The target is a T4SS effector SepA family protein from Bradyrhizobium sp. Tv2a-2.

Target sequence: MPMVAISNSNFSRLQSHATPLVDDLDSVLAKILDVYEKTTGARPAPASVGEDEDLSVKTYPVENPPLLTYTSLSNILIDGKAFDKKYWNPVLFEVIRQATVKMGFDALKPHLDVNYKDNEVTGFGEFIKEAGITVQGRDANLCYRSIMKVAKAAKISVTIDFYWQETPKAAHPGRAGRFVYDGK

Starting minibinder: MLSVEDLIKYADIDNQDQAEDLVSAYARASSATRAELRRALDEWADFPDGPYYQRLYRRGERRRQ

Computed backbone of the complex, before any changes:
């Protein structure tokens, strides 16, 4: 996810258009851009980070992911084995579980950038028995970041096939993508 | 199709279909289930980034009203 500076004044203007508990900064920007493009007739192609217009599955750099908002998962390998829950949060929870088994929670903890409690909490997350923690779920972009950080710490290979939903708000509507981390 | 329990655990609030499925499932949930989720939201309230599921919970409550 790119980091950009924005003035306090413009940040406040963006917040004033947010619907509480529905919008974040990105969704407000998307709504404003949609209105602007509709009003002016300027409709640039959806953002594409690659130069390649080929419809084949693109392998994205692990260190420079595209925006994953509005993605769905299609195929997942964790440490070379298929994982059957094709959602971002379950992948995160499983990578944390395997990393805990492999290196121990104390060694994993400095690499864990998720919200968690040291007890079982029902709802809004998953209790990972091996680690003794309940991890809060998060959005696709934060999940991806956390998945790769933990996978790197534990040297766990991860392959994730995904696609963007057919919405103009997605980075590459309808396109497929892949991440391959080799576990080194 | 995720169950209501799985939707509460796993839904990505930035995925419009999953968020709508969760809001709809929450609106049909029993009062006991909703009370449990409210207690869980309070458990996460102190975290700096807040739980994303608070947004879906309140949207579901508004739909029931």
């Amino acid at each position: 996810m790119p980091m950009v500076a924005i003035s306090n004044s413009n940040f406040s203007r963006l917040q004033s258009h947010a619907t509480p508990l529905v919008d974040d900064l990105d969704s407000v920007l998307a709504k404003i851009l949609d209105v602007y493009e509709k009003t002016t007739g300027a409709r640039p192609a959806p953002a594409s980070v690659g130069e390649d217009e080929d419809l084949s599955v693109k392998t994205y750099p692990v260190e420079n992911p595209p925006l994953l908002t509005y993605t769905s998962l299609s195929n997942i390998l964790i440490d070379g084995k298929a994982f059957d829950k094709k959602y971002w949060n379950p992948v995160l929870f499983e990578v944390i579980r395997q990393a805990t088994v492999k290196m121990g929670f104390d060694a994993l903890k400095p690499h864990l950038d998720v919200n968690y409690k040291d007890n079982e909490v029902t709802g809004f997350g998953e209790f990972i028995k091996e680690a003794g923690i309940t991890v809060q779920g998060r959005d696709a972009n934060l999940c991806y970041r956390s998945i790769m950080k933990v996978a790197k710490a534990a040297k766990i290979s991860v392959t994730i096939d995904f696609y963007w939903q057919e919405t103009p708000k997605a980075a590459h509507p309808g396109r497929a993508g892949r991440f391959v981390y080799d576990g080194k | 199709m995720l169950s209501v329990e799985d939707l509460i655990k796993y839904a990505d609030i930035d995925n419009q279909d999953q968020a709508e499925d969760l809001v709809s499932a929450y609106a049909r949930a029993s009062s006991a289930t909703r009370a449990e989720l409210r207690r869980a939201l309070d458990e996460w309230a102190d975290f700096p980034d807040g739980p994303y599921y608070q947004r879906l919970y309140r949207r579901g409550e508004r739909r029931r009203q």

All structures and changes in binding described here are computed predictions, not measurements.

Problem: What does Q16E+L41A do to the starting binder?

Solution: The predicted effect is positive, and both substitutions are kept. The binder, previously without a reliable placement, now brushes target Tyr70 with Glu16 (helix 2) and target Phe124 with Ala41 (helix 3). Such light contacts hardly explain the gain.

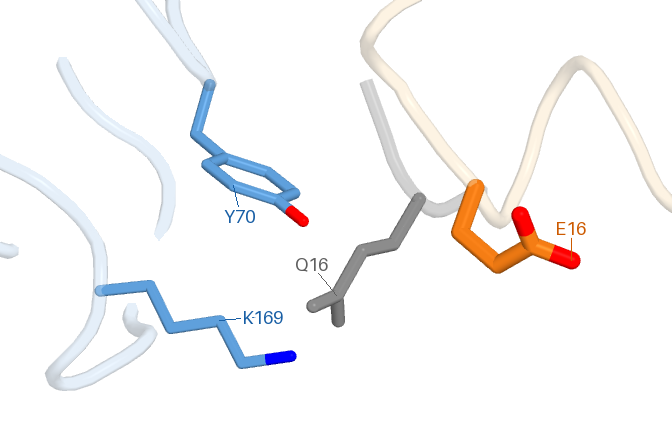
Q16E, with the old side chain gray, the new one orange, and target Tyr70 and Lys169 blue. Throughout, dashed lines are the polar contacts of just the one model drawn; a bond that most other predictions lack is treated as absent in the text.

Problem: How does the best design so far respond to L2H+L22N+F47Q?

Solution: The change is predicted to be very harmful. Binder Leu2 lay against target Tyr87, Leu22 grazed target Phe124, and Phe47 rested on target Asn115 and Lys117. With all three made polar, no dependable pose remains.

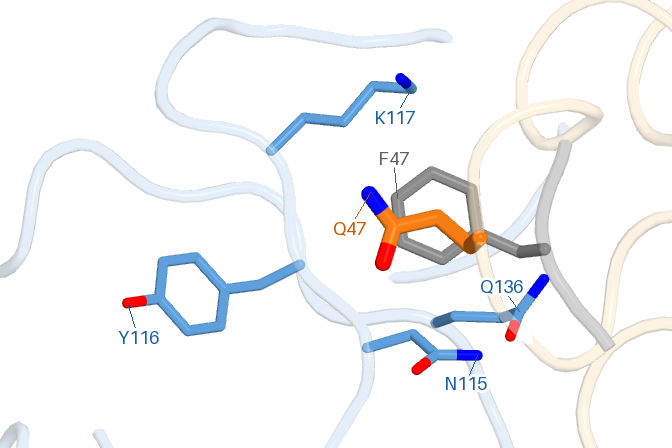
F47Q beside target Asn115, Tyr116, Lys117 and Gln136.

Problem: What about A40H+F47H instead?

Solution: The predicted effect is strongly negative, and the binder's placement becomes uncertain. Histidine may crowd target Gly123 and Phe124, where binder Ala40 fitted, or replace the loop's Phe47 poorly.

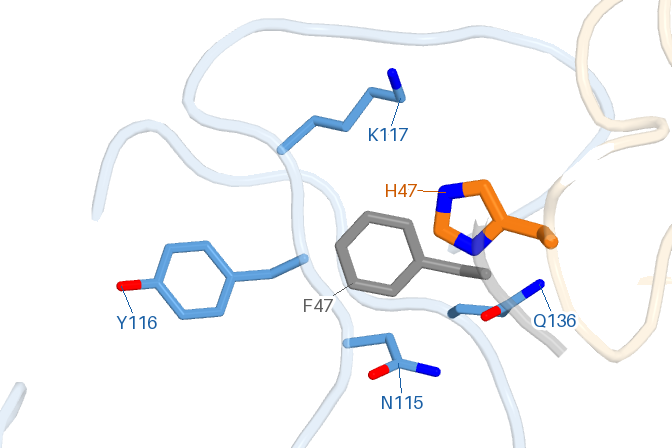
F47H with target Asn115, Tyr116, Lys117 and Gln136.

Problem: Does L2V+D12M+A40L help or hurt?

Solution: It is predicted to be very harmful, leaving no reliable pose. Binder Asp12, a loop residue against target Asp139, turns hydrophobic, while Leu2 shrinks and Ala40 grows. Any of these could be responsible.

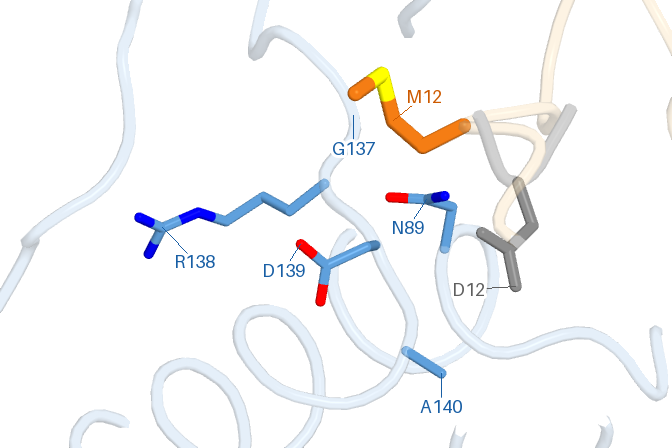
D12M near target Asn89, Arg138, Asp139 and Ala140.

Problem: What follows from K9M+D14N+A40N?

Solution: The predicted effect is negative. Binder Lys9 had a backbone hydrogen bond to target Gly125, and binder Asp14 sat near the like-charged target Asp139. Asn14 should ease that repulsion, yet this combination cannot be placed reliably.

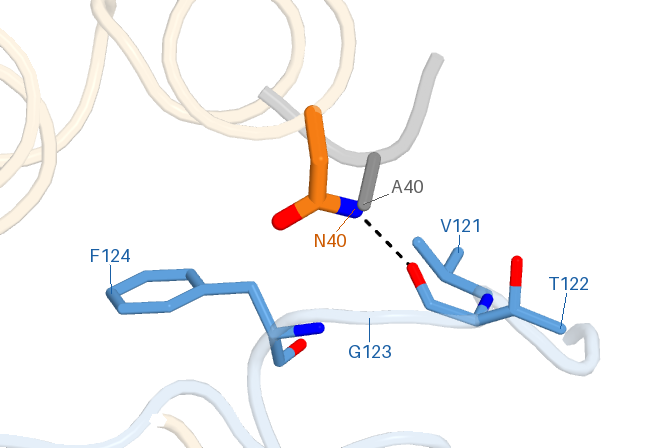
A40N beside target Val121, Thr122, Gly123 and Phe124.

Problem: How does a design with D12V+N15Y+A41W fare?

Solution: These substitutions are predicted to be very harmful, and no clear pose emerges. Binder Asn15 skimmed target Tyr70 and Gln165, as Ala41 did target Phe124. Large rings may not fit there, or valine may not suit the spot beside target Asp139.

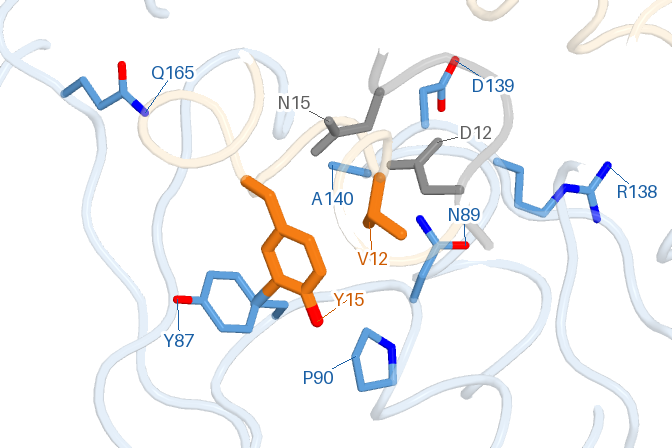
D12V+N15Y with target Tyr87, Asn89, Asp139 and Gln165.

Problem: What is the effect of L2T+K9R+A40S?

Solution: It is predicted to be negative. Binder Arg9 gains a salt bridge to target Glu126, and Ser40 hydrogen-bonds to the backbone of target Thr122 and Phe124. However, Thr2 only grazes target Tyr87, binder Glu43 loses its salt bridge to target Lys117, and binder Ile8 and Trp44 lose hydrogen bonds to the target backbone. The losses apparently outweigh the gains.

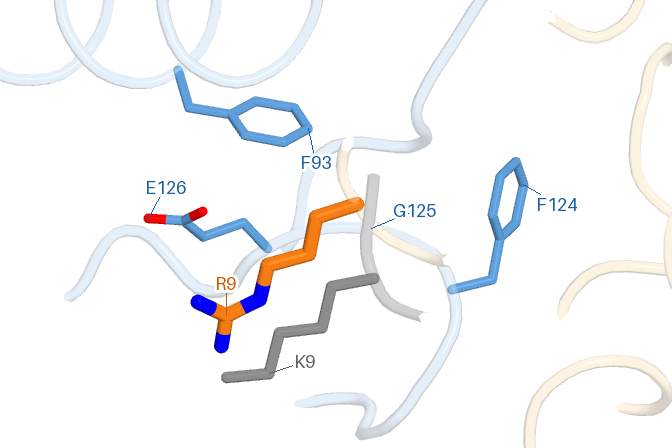
K9R among target Phe93, Phe124, Gly125 and Glu126.

Problem: What happens with Y10K+A11V+L37Y?

Solution: The change is predicted to be harmful, and the pose becomes uncertain. Binder Tyr10 lay against target Pro90 and Phe93 and hydrogen-bonded to target Glu126, a role lysine probably cannot fill. Added bulk at binder positions 11 and 37, beside target Asn89 and Phe124 respectively, may also matter.

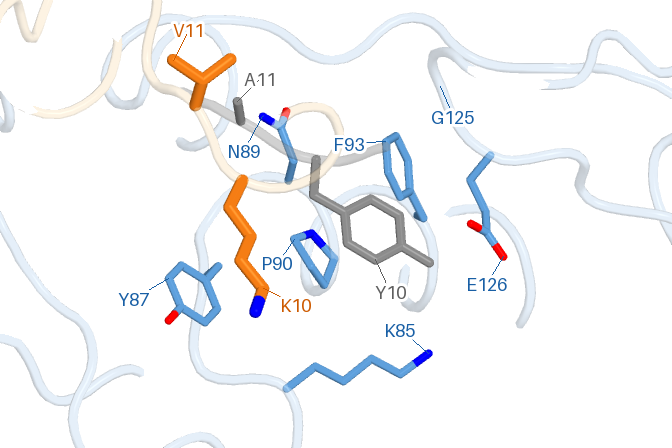
Y10K+A11V with target Asn89, Pro90, Phe93 and Glu126.

Problem: Does E20D+P48A+Y57L help or hurt?

Solution: It is predicted to be very helpful, and all three substitutions carry forward. Leu57 in helix 4 meets target Phe124, whereas Tyr57 had no stable contact. Binder Pro48 rested on target Asn115; Ala48 instead makes a backbone hydrogen bond to target Gln136, perhaps because removing proline frees the loop. Binder Tyr53 also gains a bond to that glutamine. Position 20 has no lasting contact either way.

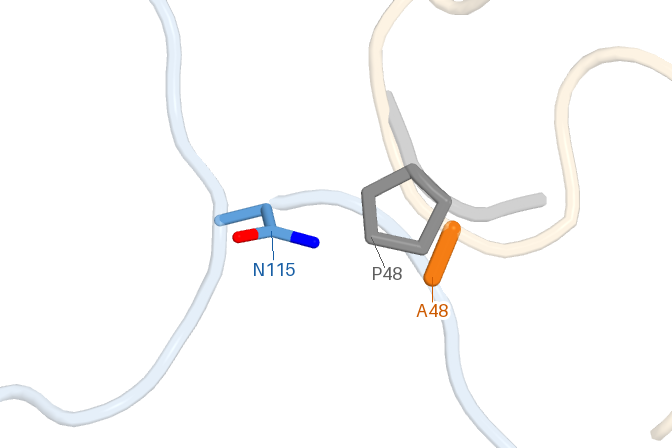
P48A beside target Asn115.

Problem: How does the best design so far take L2M+E16M+Y53F?

Solution: The predicted effect is strongly negative. Met2 still meets target Tyr87, but position 16 trades a salt bridge with target Lys169 for packing against target Tyr70 and Thr167. Phe53 stays on target Phe124 but lacks the hydroxyl for bonding to target Gln136, and binder Ala48 loses its bond there too. These polar links probably matter.

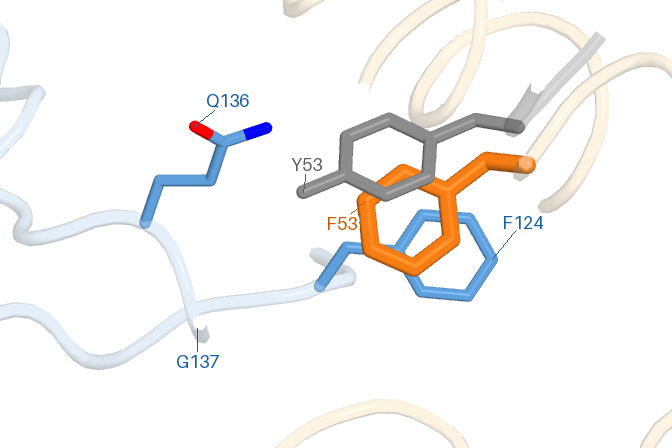
Y53F with target Phe124, Gln136 and Gly137.

Problem: What does L2A+E16Q+A41N do?

Solution: It is predicted to be very harmful, with no trustworthy pose. Ala2 offers target Tyr87 less surface, Gln16 lacks the charge for the salt bridge to target Lys169, and Asn41 puts a polar group by target Phe124. Each is a plausible cause.

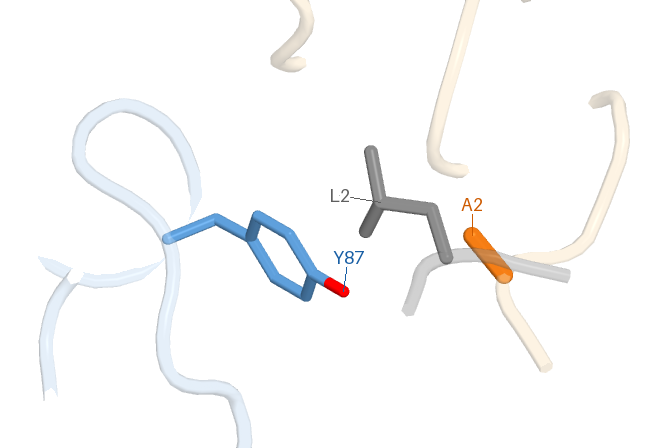
L2A laid onto the earlier design's pose, beside target Tyr87.

Problem: How does a design with E5Y+A19I+P51S compare?

Solution: The predicted effect is positive, making this the best design so far. Glu5 in helix 1 had no stable contact, whereas Tyr5 lies against target Phe124, a plausible aromatic pairing. Binder Ala11 gains a backbone hydrogen bond to target Asn89, though Tyr10 lets go of target Phe93 and Glu126. Positions 19 and 51 make no lasting contact but could contribute indirectly.

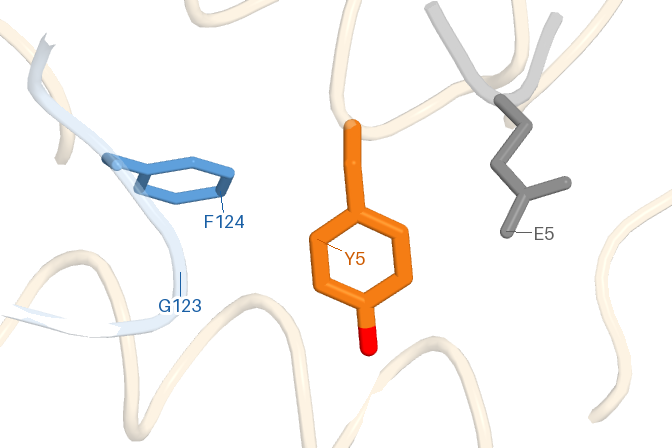
E5Y near target Gly123 and Phe124, with the old binder laid onto the new pose.

Problem: What comes of adding I8A+Y10D+D21A?

Solution: The predicted effect is strongly negative. Ala8 still reaches target Phe124, and position 21 stays off the interface. Binder Tyr10 covered target Lys85, Tyr87 and Pro90, but Asp10 retains only the proline contact, suggesting that the ring matters. Binder Leu2 and Asp12 also lose contacts.

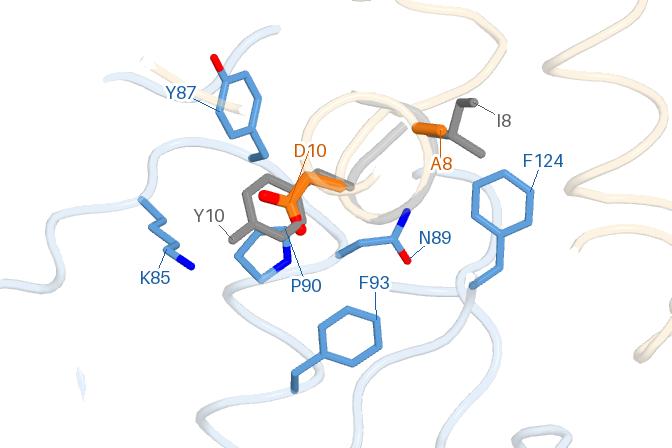
I8A+Y10D with target Lys85, Tyr87, Pro90 and Phe124.

Problem: What about L2R+D6E+D46G?

Solution: The change is predicted to be harmful. Arg2 stays against target Tyr87 and adds a hydrogen bond, position 6 has no stable contact, and Gly46 gives up a faint one with target Lys117. Binder Tyr10 swaps target Tyr87 for Phe93, and binder Trp44 leaves target Gly125. These shifts offer no clear explanation.

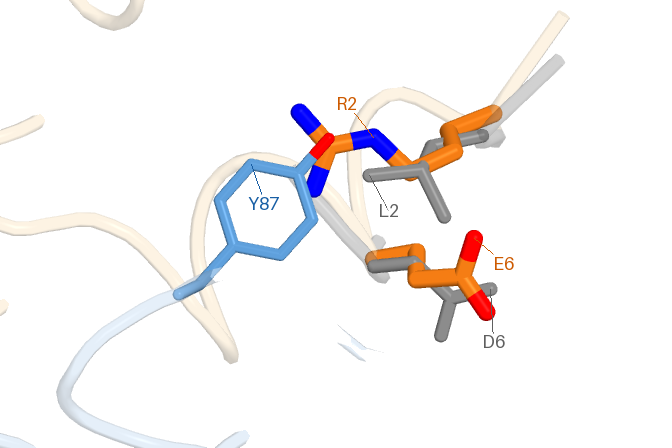
L2R+D6E with target Tyr87.

Problem: How does I8V+K9G+Y10W affect the design?

Solution: The predicted effect is negative. Val8 still meets target Phe124, and Trp10 preserves the tyrosine's contacts. Gly9, however, loses the salt bridge to target Glu126 and may loosen helix 1, while binder Asn15 loses hydrogen bonds to target Thr71 and Ser72.

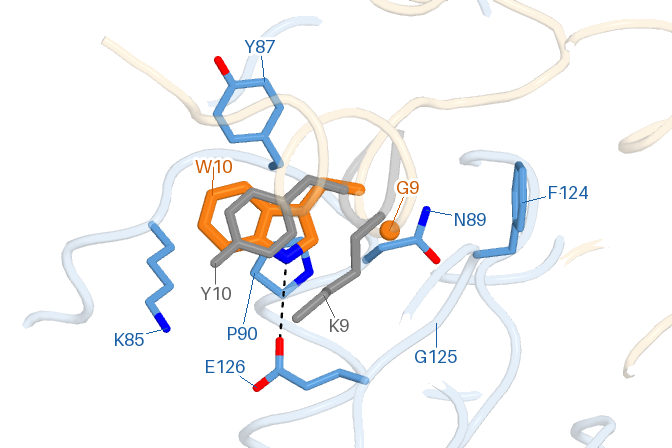
K9G+Y10W among target Tyr87, Pro90, Gly125 and Glu126.

The best design overall carries E5Y+Q16E+A19I+E20D+L41A+P48A+P51S+Y57L, with a strongly positive predicted effect relative to the start.

Final sequence: MLSVYDLIKYADIDNEDQIDDLVSAYARASSATRAELRRAADEWADFADGSYYQRLLRRGERRRQ

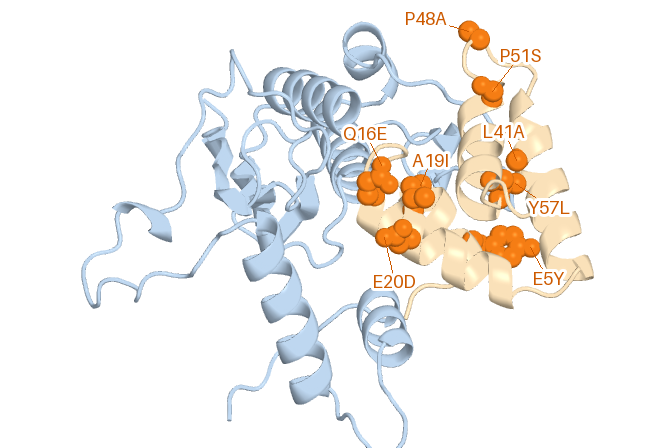
The final complex, with the target pale blue, the binder pale orange, and side chains that differ from the start as orange spheres.

The predictions favor surrounding target Phe124 with aromatic and nonpolar side chains: binder Tyr5, Ile8, Leu37, Trp44 and Tyr53, with small alanines at 40 and 41. They also favor binder Leu2 against target Tyr87, an aromatic ring at binder position 10 by target Pro90, and binder Phe47 along target Asn115 to Lys117.

Polar links complete the modelled interface. Binder Lys9 and Glu43 pair with the opposite charges of target Glu126 and Lys117, binder Asn15 hydrogen-bonds to target Thr71, Ser72 and Gln165, and binder Asp12, Tyr52 and Tyr53 bond to the target backbone.

On the binder, the predictions argue against larger residues at 40 and 41, charge at 10, hydrophobic replacements at 12, polar ones at 47, glycine at 9, and giving up Leu2, the Glu16 charge or the Tyr53 hydroxyl. Because every substitution comes with others, each preference is an inference.